Minibinder design against a Lactobacillaceae choline-binding protein

This site on a Lactobacillaceae choline-binding protein mixes small polar side chains, exposed aromatic rings and charges of both signs. A binder has to cover the greasy patches while replacing the hydrogen bonds that the polar groups would otherwise make with water. All structures and outcomes here come from computational prediction, and none was measured at the bench.

Target sequence: MLKGILSKIMISGTLLVGLMSATAFASTWTISQENVSDSGRWSTLGSSNTKTTNDNDASFNGDALPNWKGYNVKLINSKLEARSSKTGLYLDKTSYAGNNSGLVGYGYYADVRSAPSEPNFSNVKLHFSADHK

Starting binder, 72 residues: QEAELKFTKDELKNFNRLLKFLAKKLGVKDAESIKKRYGIDFKNMSGQELVRSNLRVRKLLEAMDDDDDDDQ

Backbone model:
């Protein structure tokens, strides 16, 4: 009885190693807190997300968006170069930015911008992925 | 209620990385020399002043940036 359970645990252990290998390719969400400038200008660089797939879009979901005039977002690299088209950033709703030119294995950032008419700086929180989620 | 403009540890690390990158592009010794040149002081500036300084650095880099390589 107990020895048979141990054998199943060993088989499950092999499966867990396989699952760990599969998760090495799984996409993740990154929570990023960023300061967004006024007047349609860009954010600071927050937390990075590593791209793990060849998906053609990136995923963004706003967690705290203080300014009601709205935000947009795109994927950028650590050198501030665009790696996707832009899309709207919305509270508690996932949006997708296409034309994803990020490379698997590299880290990317969310470039959040205020509305063109926005007079105020803001601190925003979002979760995003360099992959389709 | 007014939003507090605080830099996270990640934001400060990334800002310093941008300062190092700007230093390299301008032929300046290091990020500390850039901070001195532009009056950037992570310890004594308000969050709003830091955001404005970050904007200035990004504008300078955007005007010079033609590098498509991603960092690892």
């Amino acid at each position: 009885m107990l020895k048979g359970i141990l054998s199943k645990i060993m088989i499950s252990g092999t499966l867990l190693v396989g699952l760990m290998s599969a998760t090495a390719f799984a996409s993740t969400w990154t929570i990023s807190q960023e300061n967004v400038s006024d007047s349609g200008r860009w954010s600071t660089l927050g937390s990075s997300n590593t791209k793990t797939t060849n998906d053609n879009d990136a995923s963004f979901n706003g967690d705290a968006l203080p300014n009601w005039k709205g935000y947009n977002v795109k994927l950028i690299n650590s050198k501030l170069e665009a790696r996707s088209s832009k899309t709207g950033l919305y509270l508690d709703k996932t949006s997708y930015a296409g034309n994803n030119s990020g490379l698997v294995g590299y880290g990317y950032y969310a470039d959040v911008r205020s509305a063109p008419s926005e007079p105020n700086f803001s601190n925003v929180k979002l979760h995003f992925s360099a992959d389709h989620k | 209620q007014e939003a507090e403009l605080k830099f996270t540890k990640d934001e400060l690390k990334n800002f310093n990385r941008l300062l190092k990158f700007l230093a390299k592009k301008l032929g300046v010794k290091d990020a500390e020399s850039i901070k001195k040149r532009y009056g950037i002081d992570f310890k004594n500036m308000s969050g709003q002043e830091l955001v404005r300084s970050n904007l200035r650095v990004r504008k300078l880099l955007e005007a010079m940036d033609d590098d498509d390589d991603d960092d690892q």

Each mutant is built on the current lead, the best design so far, and compared with it. Mutations are always in the binder, and target residues are marked as such.

Mutant 1. Thr8Glu changes a residue in the binder's opening loop that rests against target Gln33. The mutant ranks far lower, with no reliable binding pose. Since this is the only mutation, the position probably cannot accommodate glutamate's extra length or charge.

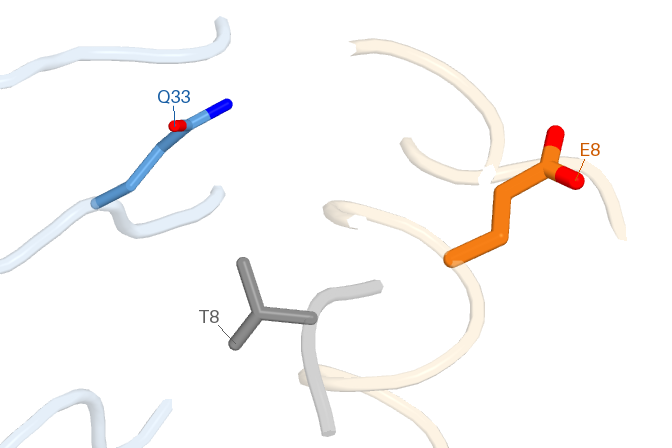
Thr8Glu overlaid on the earlier pose near target Gln33, with the old side chain gray, the new one orange and target residues blue. These views use one predicted model apiece and draw its polar contacts as dashes; the text goes by what most predictions agree on, which may be fewer bonds.

Mutant 2. Glu2Asn removes a charge near the N-terminus, where the glutamate has no lasting contact with the target. The calculation favors it, and it becomes the current lead. Asn2 has no lasting contact either. Elsewhere, Val51 gains target Ser37 and Leu55 loses target Trp42. The effect appears indirect, and the contacts do not explain it.

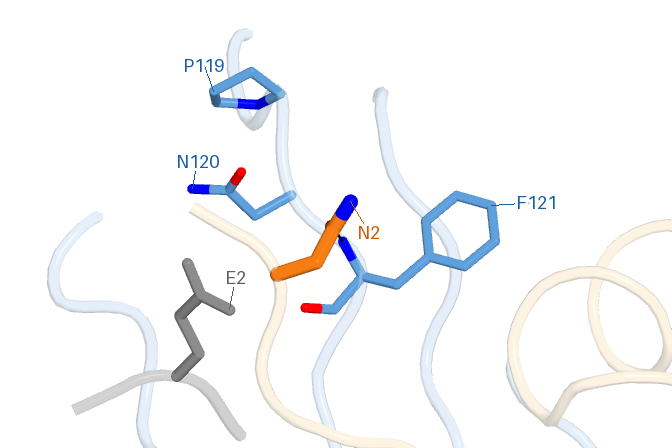
Glu2Asn, with the old binder overlaid on the new pose, near target Pro119, Asn120 and Phe121.

Mutant 3. Leu5Ile, Glu11Gln and Leu55Asp come together. Leu5 lies against target Asn35, Phe121, Ser122 and Asn123, and Leu55 against target Arg41. Glu11, in helix 1, hydrogen-bonds to target Thr44 and to both the backbone and side chain of target Asn35. The modelled interface deteriorates sharply. Ile5 loses target Asn123, and Asp55 trades its packing for a hydrogen bond to target Ser37. Gln11 bonds to target Asn35 and the Gln33 backbone but lets go of target Thr44 and the Asn35 backbone. An amide probably cannot reproduce the carboxylate's network, although any of the mutations may contribute.

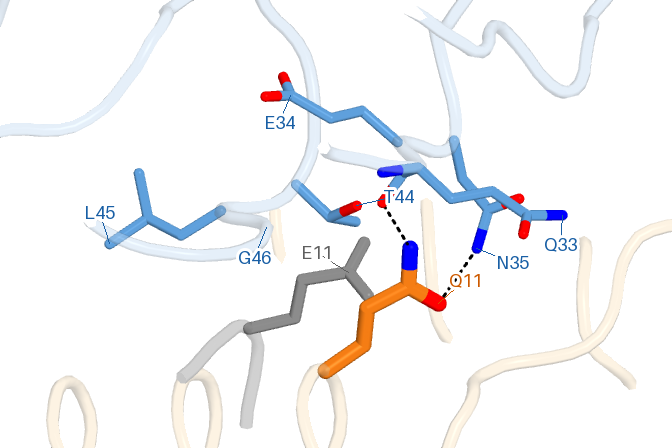
Glu11Gln among target residues including Gln33, Asn35 and Thr44.

Mutant 4. Asp10Asn, Arg17Lys and Asp71Glu are all conservative. Asp10 hydrogen-bonds to target Ser47, Arg17 touches target Ser78 and bonds to target Tyr109, and Asp71 only grazes the target. The combination is predicted to diminish binding. Asn10 keeps its bond and Glu71 forms a salt bridge with target Lys79, but Lys17 holds no stable contact. Losing arginine's longer reach is a plausible cause.

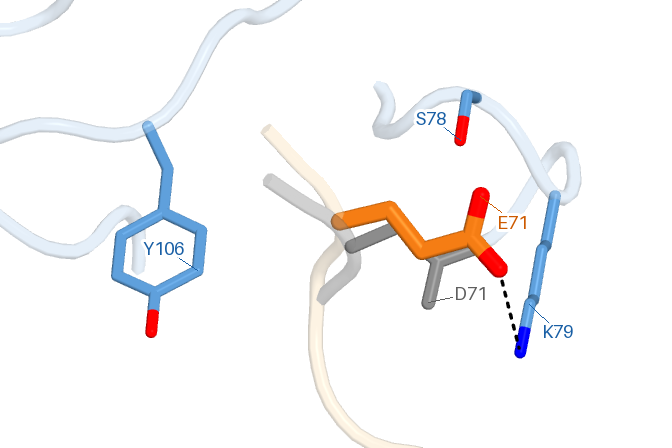
Asp71Glu beside target Ser78, Lys79 and Tyr106.

Mutant 5. The mutations are Ala3Arg, Arg52Val and Asp70Glu. Ala3 has no regular partner, and Arg52, in helix 3, lies on target Phe121. Asp70, in the acidic tail, pairs with target Arg83, hydrogen-bonds to target Asn77 and Tyr108, and touches target Tyr106. The calculation strongly disfavors this set and cannot place the binder with confidence. Valine may be too short to cover the ring, or glutamate too long for the polar pocket.

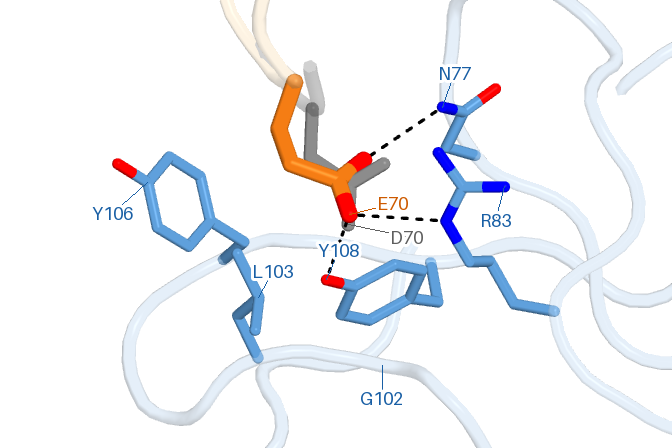
Asp70Glu with target Asn77, Arg83, Tyr106 and Tyr108.

Mutant 6. Asn2Asp, Glu11Arg and Asp68Pro alter, respectively, a residue without stable contacts, the partner of target Asn35 and Thr44, and a residue that skims target Glu81 and Arg83. The result ranks far below the current lead, and no dependable pose emerges. Glu11Arg is the likeliest cause, as it puts a bulky hydrogen-bond donor where an acceptor sat, but it is not tested alone.

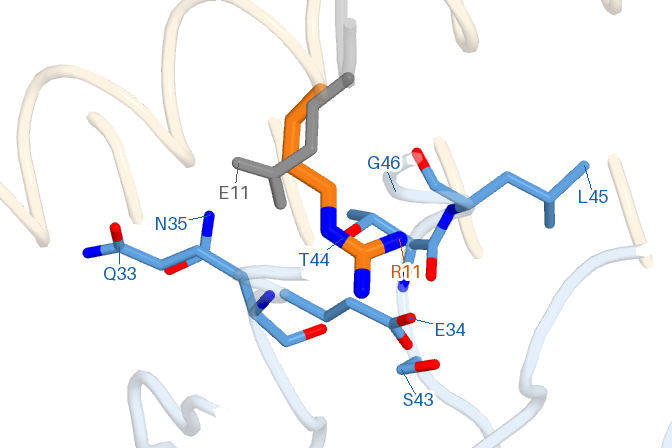
Glu11Arg overlaid on the earlier pose, near target Asn35 and Thr44.

Mutant 7. Glu11Gln, Asn14Phe and Arg17Met run along one face of helix 1. Glu11 and Arg17 make the bonds described above, while Asn14 hydrogen-bonds to the backbone of target Leu45 and Gly46. Predicted binding diminishes greatly, leaving the binder's placement uncertain. Neither phenylalanine nor methionine can stand in for those polar side chains, so the target's hydrogen-bonding groups may be left without partners.

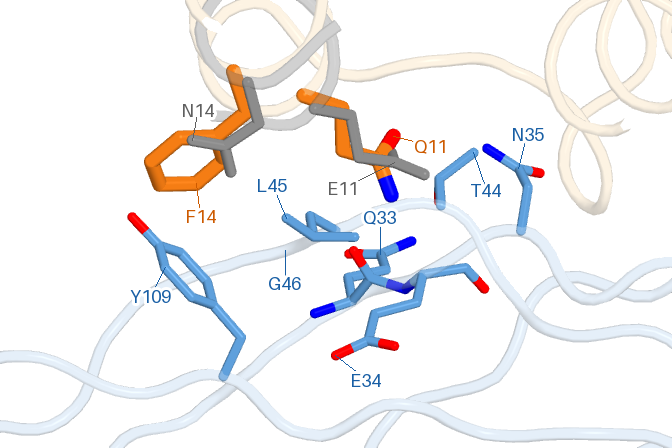
Glu11Gln and Asn14Phe overlaid on the earlier pose, near target Asn35, Thr44, Leu45 and Gly46.

Mutant 8. Leu55Pro and Leu61Ala both fall in helix 3, where Leu55 leans on target Arg41 and Leu61 brushes target Leu80. This pair is heavily disfavored and yields no trustworthy pose. Proline lacks the backbone NH that a helix needs and may distort this one, and both mutations remove hydrophobic surface.

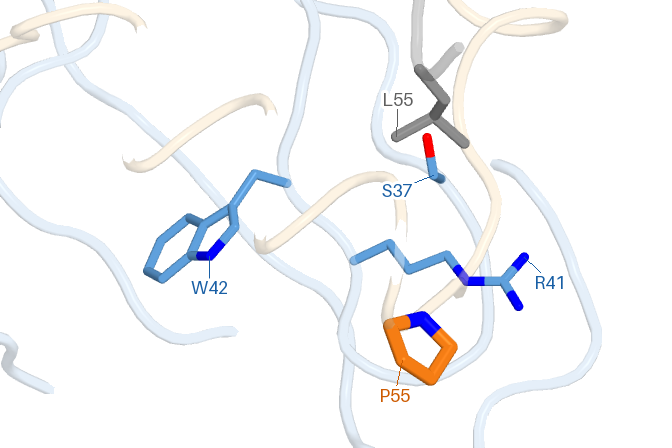
Leu55Pro overlaid on the earlier pose, beside target Ser37, Arg41 and Trp42.

Mutant 9. Phe7Trp enlarges a ring that contacts target Asn35 and Thr44, and Gln72Ser shortens the last residue, which touches target Tyr106. The modelled interface improves, making this the current lead. Trp7 stays on target Thr44 but leaves Asn35, and the Ser72 backbone bonds to target Ser78. The Lys6 backbone also gains a bond to target Asn123. The larger ring may seat the opening loop better, though the credit cannot be divided between the mutations.

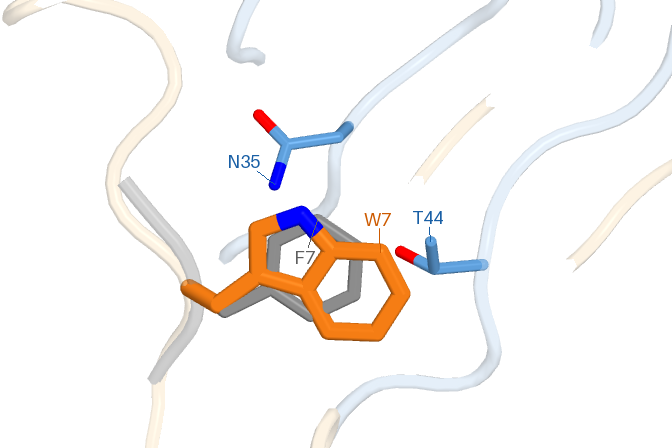
Phe7Trp next to target Asn35 and Thr44.

Mutant 10. This mutant combines Thr8Val, Arg17Asp and Asp71Asn. Thr8 contacts target Gln33, and Arg17 contacts target Ser78 and Tyr109. In the current lead, Asp71 occupies the pocket formerly held by Asp70, among target Asn77, Arg83, Tyr106 and Tyr108. The mutant ranks much lower, without a credible pose. Asparagine cannot form the salt bridge to target Arg83, which may matter, but the lost hydroxyl at 8 and reversed charge at 17 are also candidates.

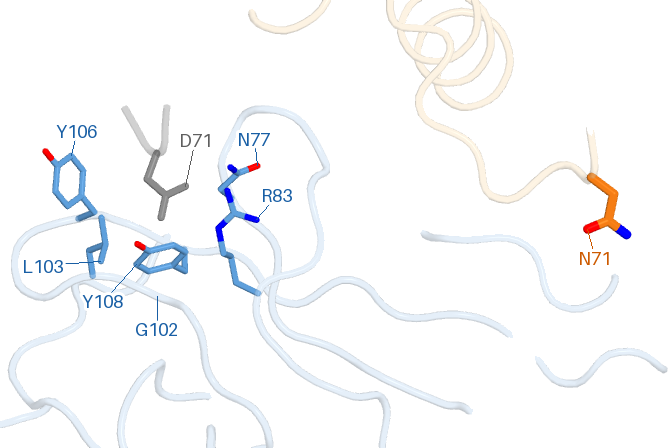
Asp71Asn overlaid on the earlier pose, with target Asn77, Arg83, Tyr106 and Tyr108.

Mutant 11. Phe21Tyr, Asn54His and Asp66Ser are introduced. Phe21 rests on target Lys79, Asn54 hardly reaches target Ser43 and Thr44, and Asp66 sits near the like charge of target Glu81. The set is predicted to boost binding and becomes the current lead. Tyr21 keeps its contact, His54 settles against target Thr44, and Ser66 hydrogen-bonds to target Glu81. Leu18 also gains target Leu45, while Arg58 loses a bond to the target Ser43 backbone. Fuller packing and relief of charge repulsion could both contribute.

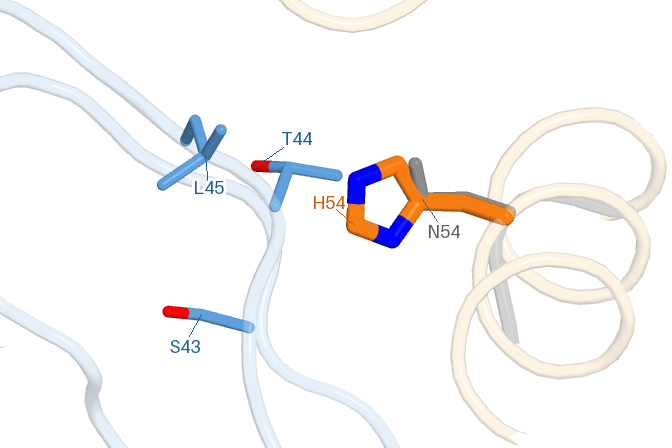
Asn54His near target Ser43, Thr44 and Leu45.

Mutant 12. The mutations are Lys6Val, Asp69Asn and Ser72Asp. Lys6 bonds through its backbone to target Asn35 and Asn123, and the two tail residues make only glancing contact. The ranking is essentially unchanged, so the current lead stays. Val6 retains the backbone bonds, the Asn69 backbone bonds to target Arg83, and Asp72 bonds to target Ser78. New bonds on an exposed tail may do little more than replace water.

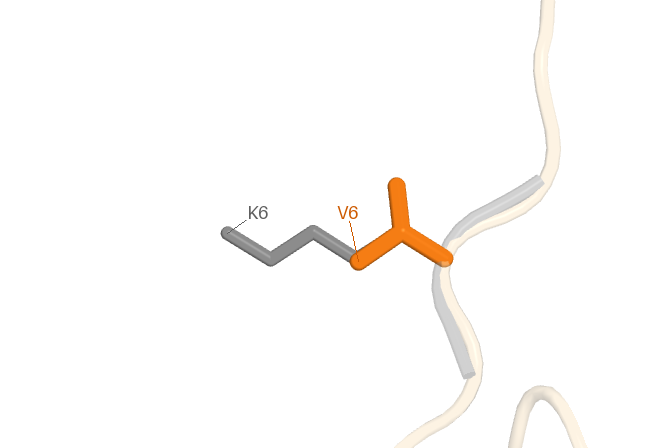
Lys6Val, with no target residue close enough to be drawn.

Mutant 13. Glu11Asp shortens the partner of target Asn35 and Thr44, and Val51Ile enlarges a residue lying against target Asn35 and Phe121. The calculation disfavors the pair. Ile51 adds contacts with target Val36 and Ser37, but Asp11 loses the hydrogen bonds, and the neighboring Lys6, Thr8 and Asn14 each lose a contact. Charge alone seems insufficient at position 11, where glutamate's reach probably matters too.

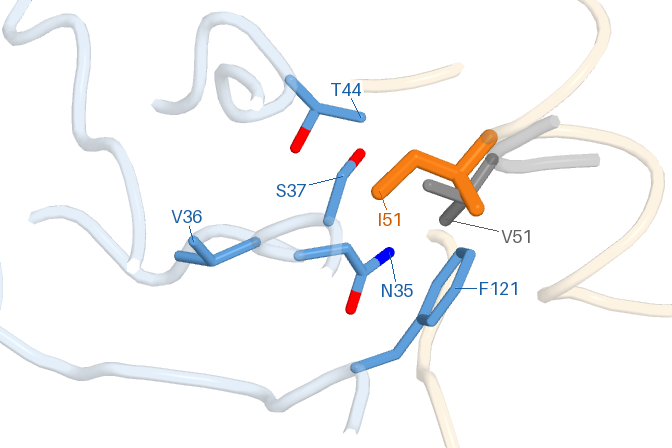
Val51Ile among target Asn35, Val36, Ser37, Thr44 and Phe121.

Mutant 14. Lys13Ala, Asp70Ser and Ser72Asp change peripheral positions. Lys13 has no persistent partner, Asp70 now just skims target Asn77 and Lys79, and Ser72 skims target Ser78 and Tyr106. The mutant ranks about level and is not carried forward. The new side chains engage the target no more than the old ones, which likely explains the tie.

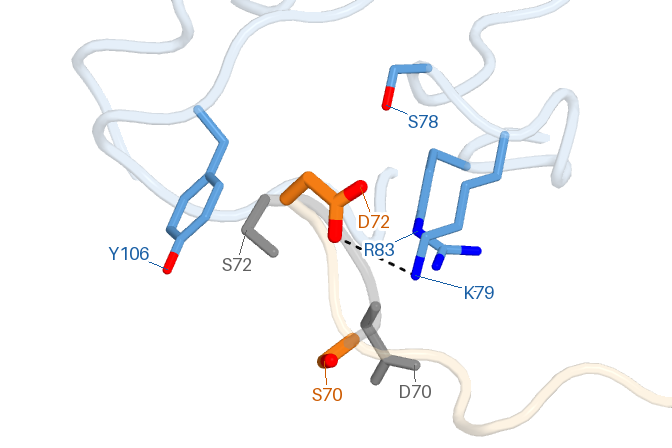
Asp70Ser and Ser72Asp near target Ser78, Lys79, Arg83 and Tyr106.

Mutant 15. Lys6Val is tested alone, at the residue whose backbone bonds to target Asn35 and Asn123. Predicted binding holds steady, and the current lead is retained. Val6 makes the same bonds, suggesting that the main chain does the work here.

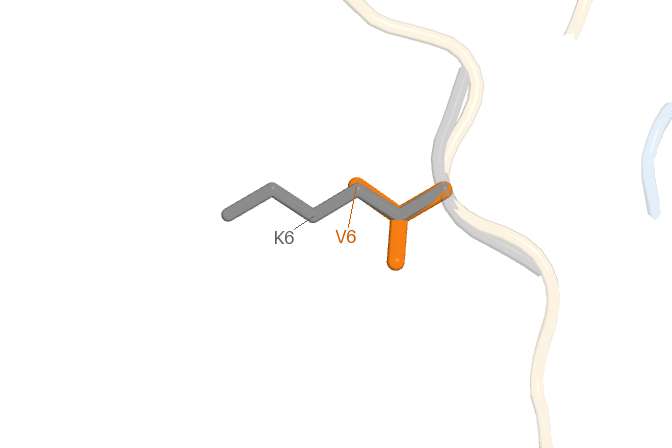
Lys6Val as a single mutation, with no target residue near enough to be drawn.

Mutant 16. Asp70Ser on its own removes a carboxylate that lightly touches target Asn77 and Lys79. The calculation shows no real preference, and the mutation is not kept. The Ser70 backbone bonds to target Asn77, and Leu18 gains target Lys79. With Asp71 filling the pocket, the charge at 70 appears dispensable.

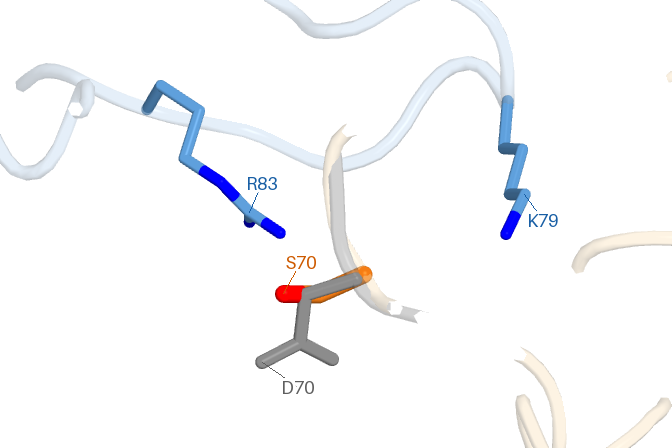
Asp70Ser near target Lys79 and Arg83.

The best design overall is mutant 11, which carries Glu2Asn, Phe7Trp, Phe21Tyr, Asn54His, Asp66Ser and Gln72Ser. It ranks far higher than the starting binder, and its interface is predicted with confidence.

Final binder: QNAELKWTKDELKNFNRLLKYLAKKLGVKDAESIKKRYGIDFKNMSGQELVRSHLRVRKLLEAMDSDDDDDS

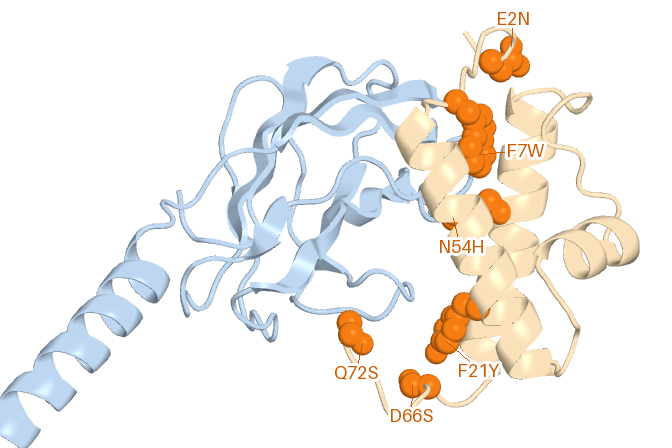
The final complex, with the target pale blue, the binder pale orange and the side chains that differ from the start as orange spheres.

The predictions favor a polar center with close packing around it. In the binder, Glu11 bridges target Asn35 and Thr44, Asn14 meets the target Leu45 and Gly46 backbone, and Thr8 sits against target Gln33. Leu5, Gln48, Val51 and Arg52 cover target Phe121, the rings of Trp7 and His54 lie on target Thr44, and Leu18 and Tyr21 meet target Leu80 and Lys79. Arg58 pairs with target Asp111, and a tail aspartate, finally Asp71, pairs with target Arg83. A neutral hydroxyl at 66 appears to suit target Glu81, while the side chains at 6 and 70 can vary.

The calculations argue against glutamate at position 8. Every mutant that replaces Glu11, Arg17 or Leu55 also ranks lower, as do those that alter the pocket aspartate, but each carries other mutations, so these warnings are less certain.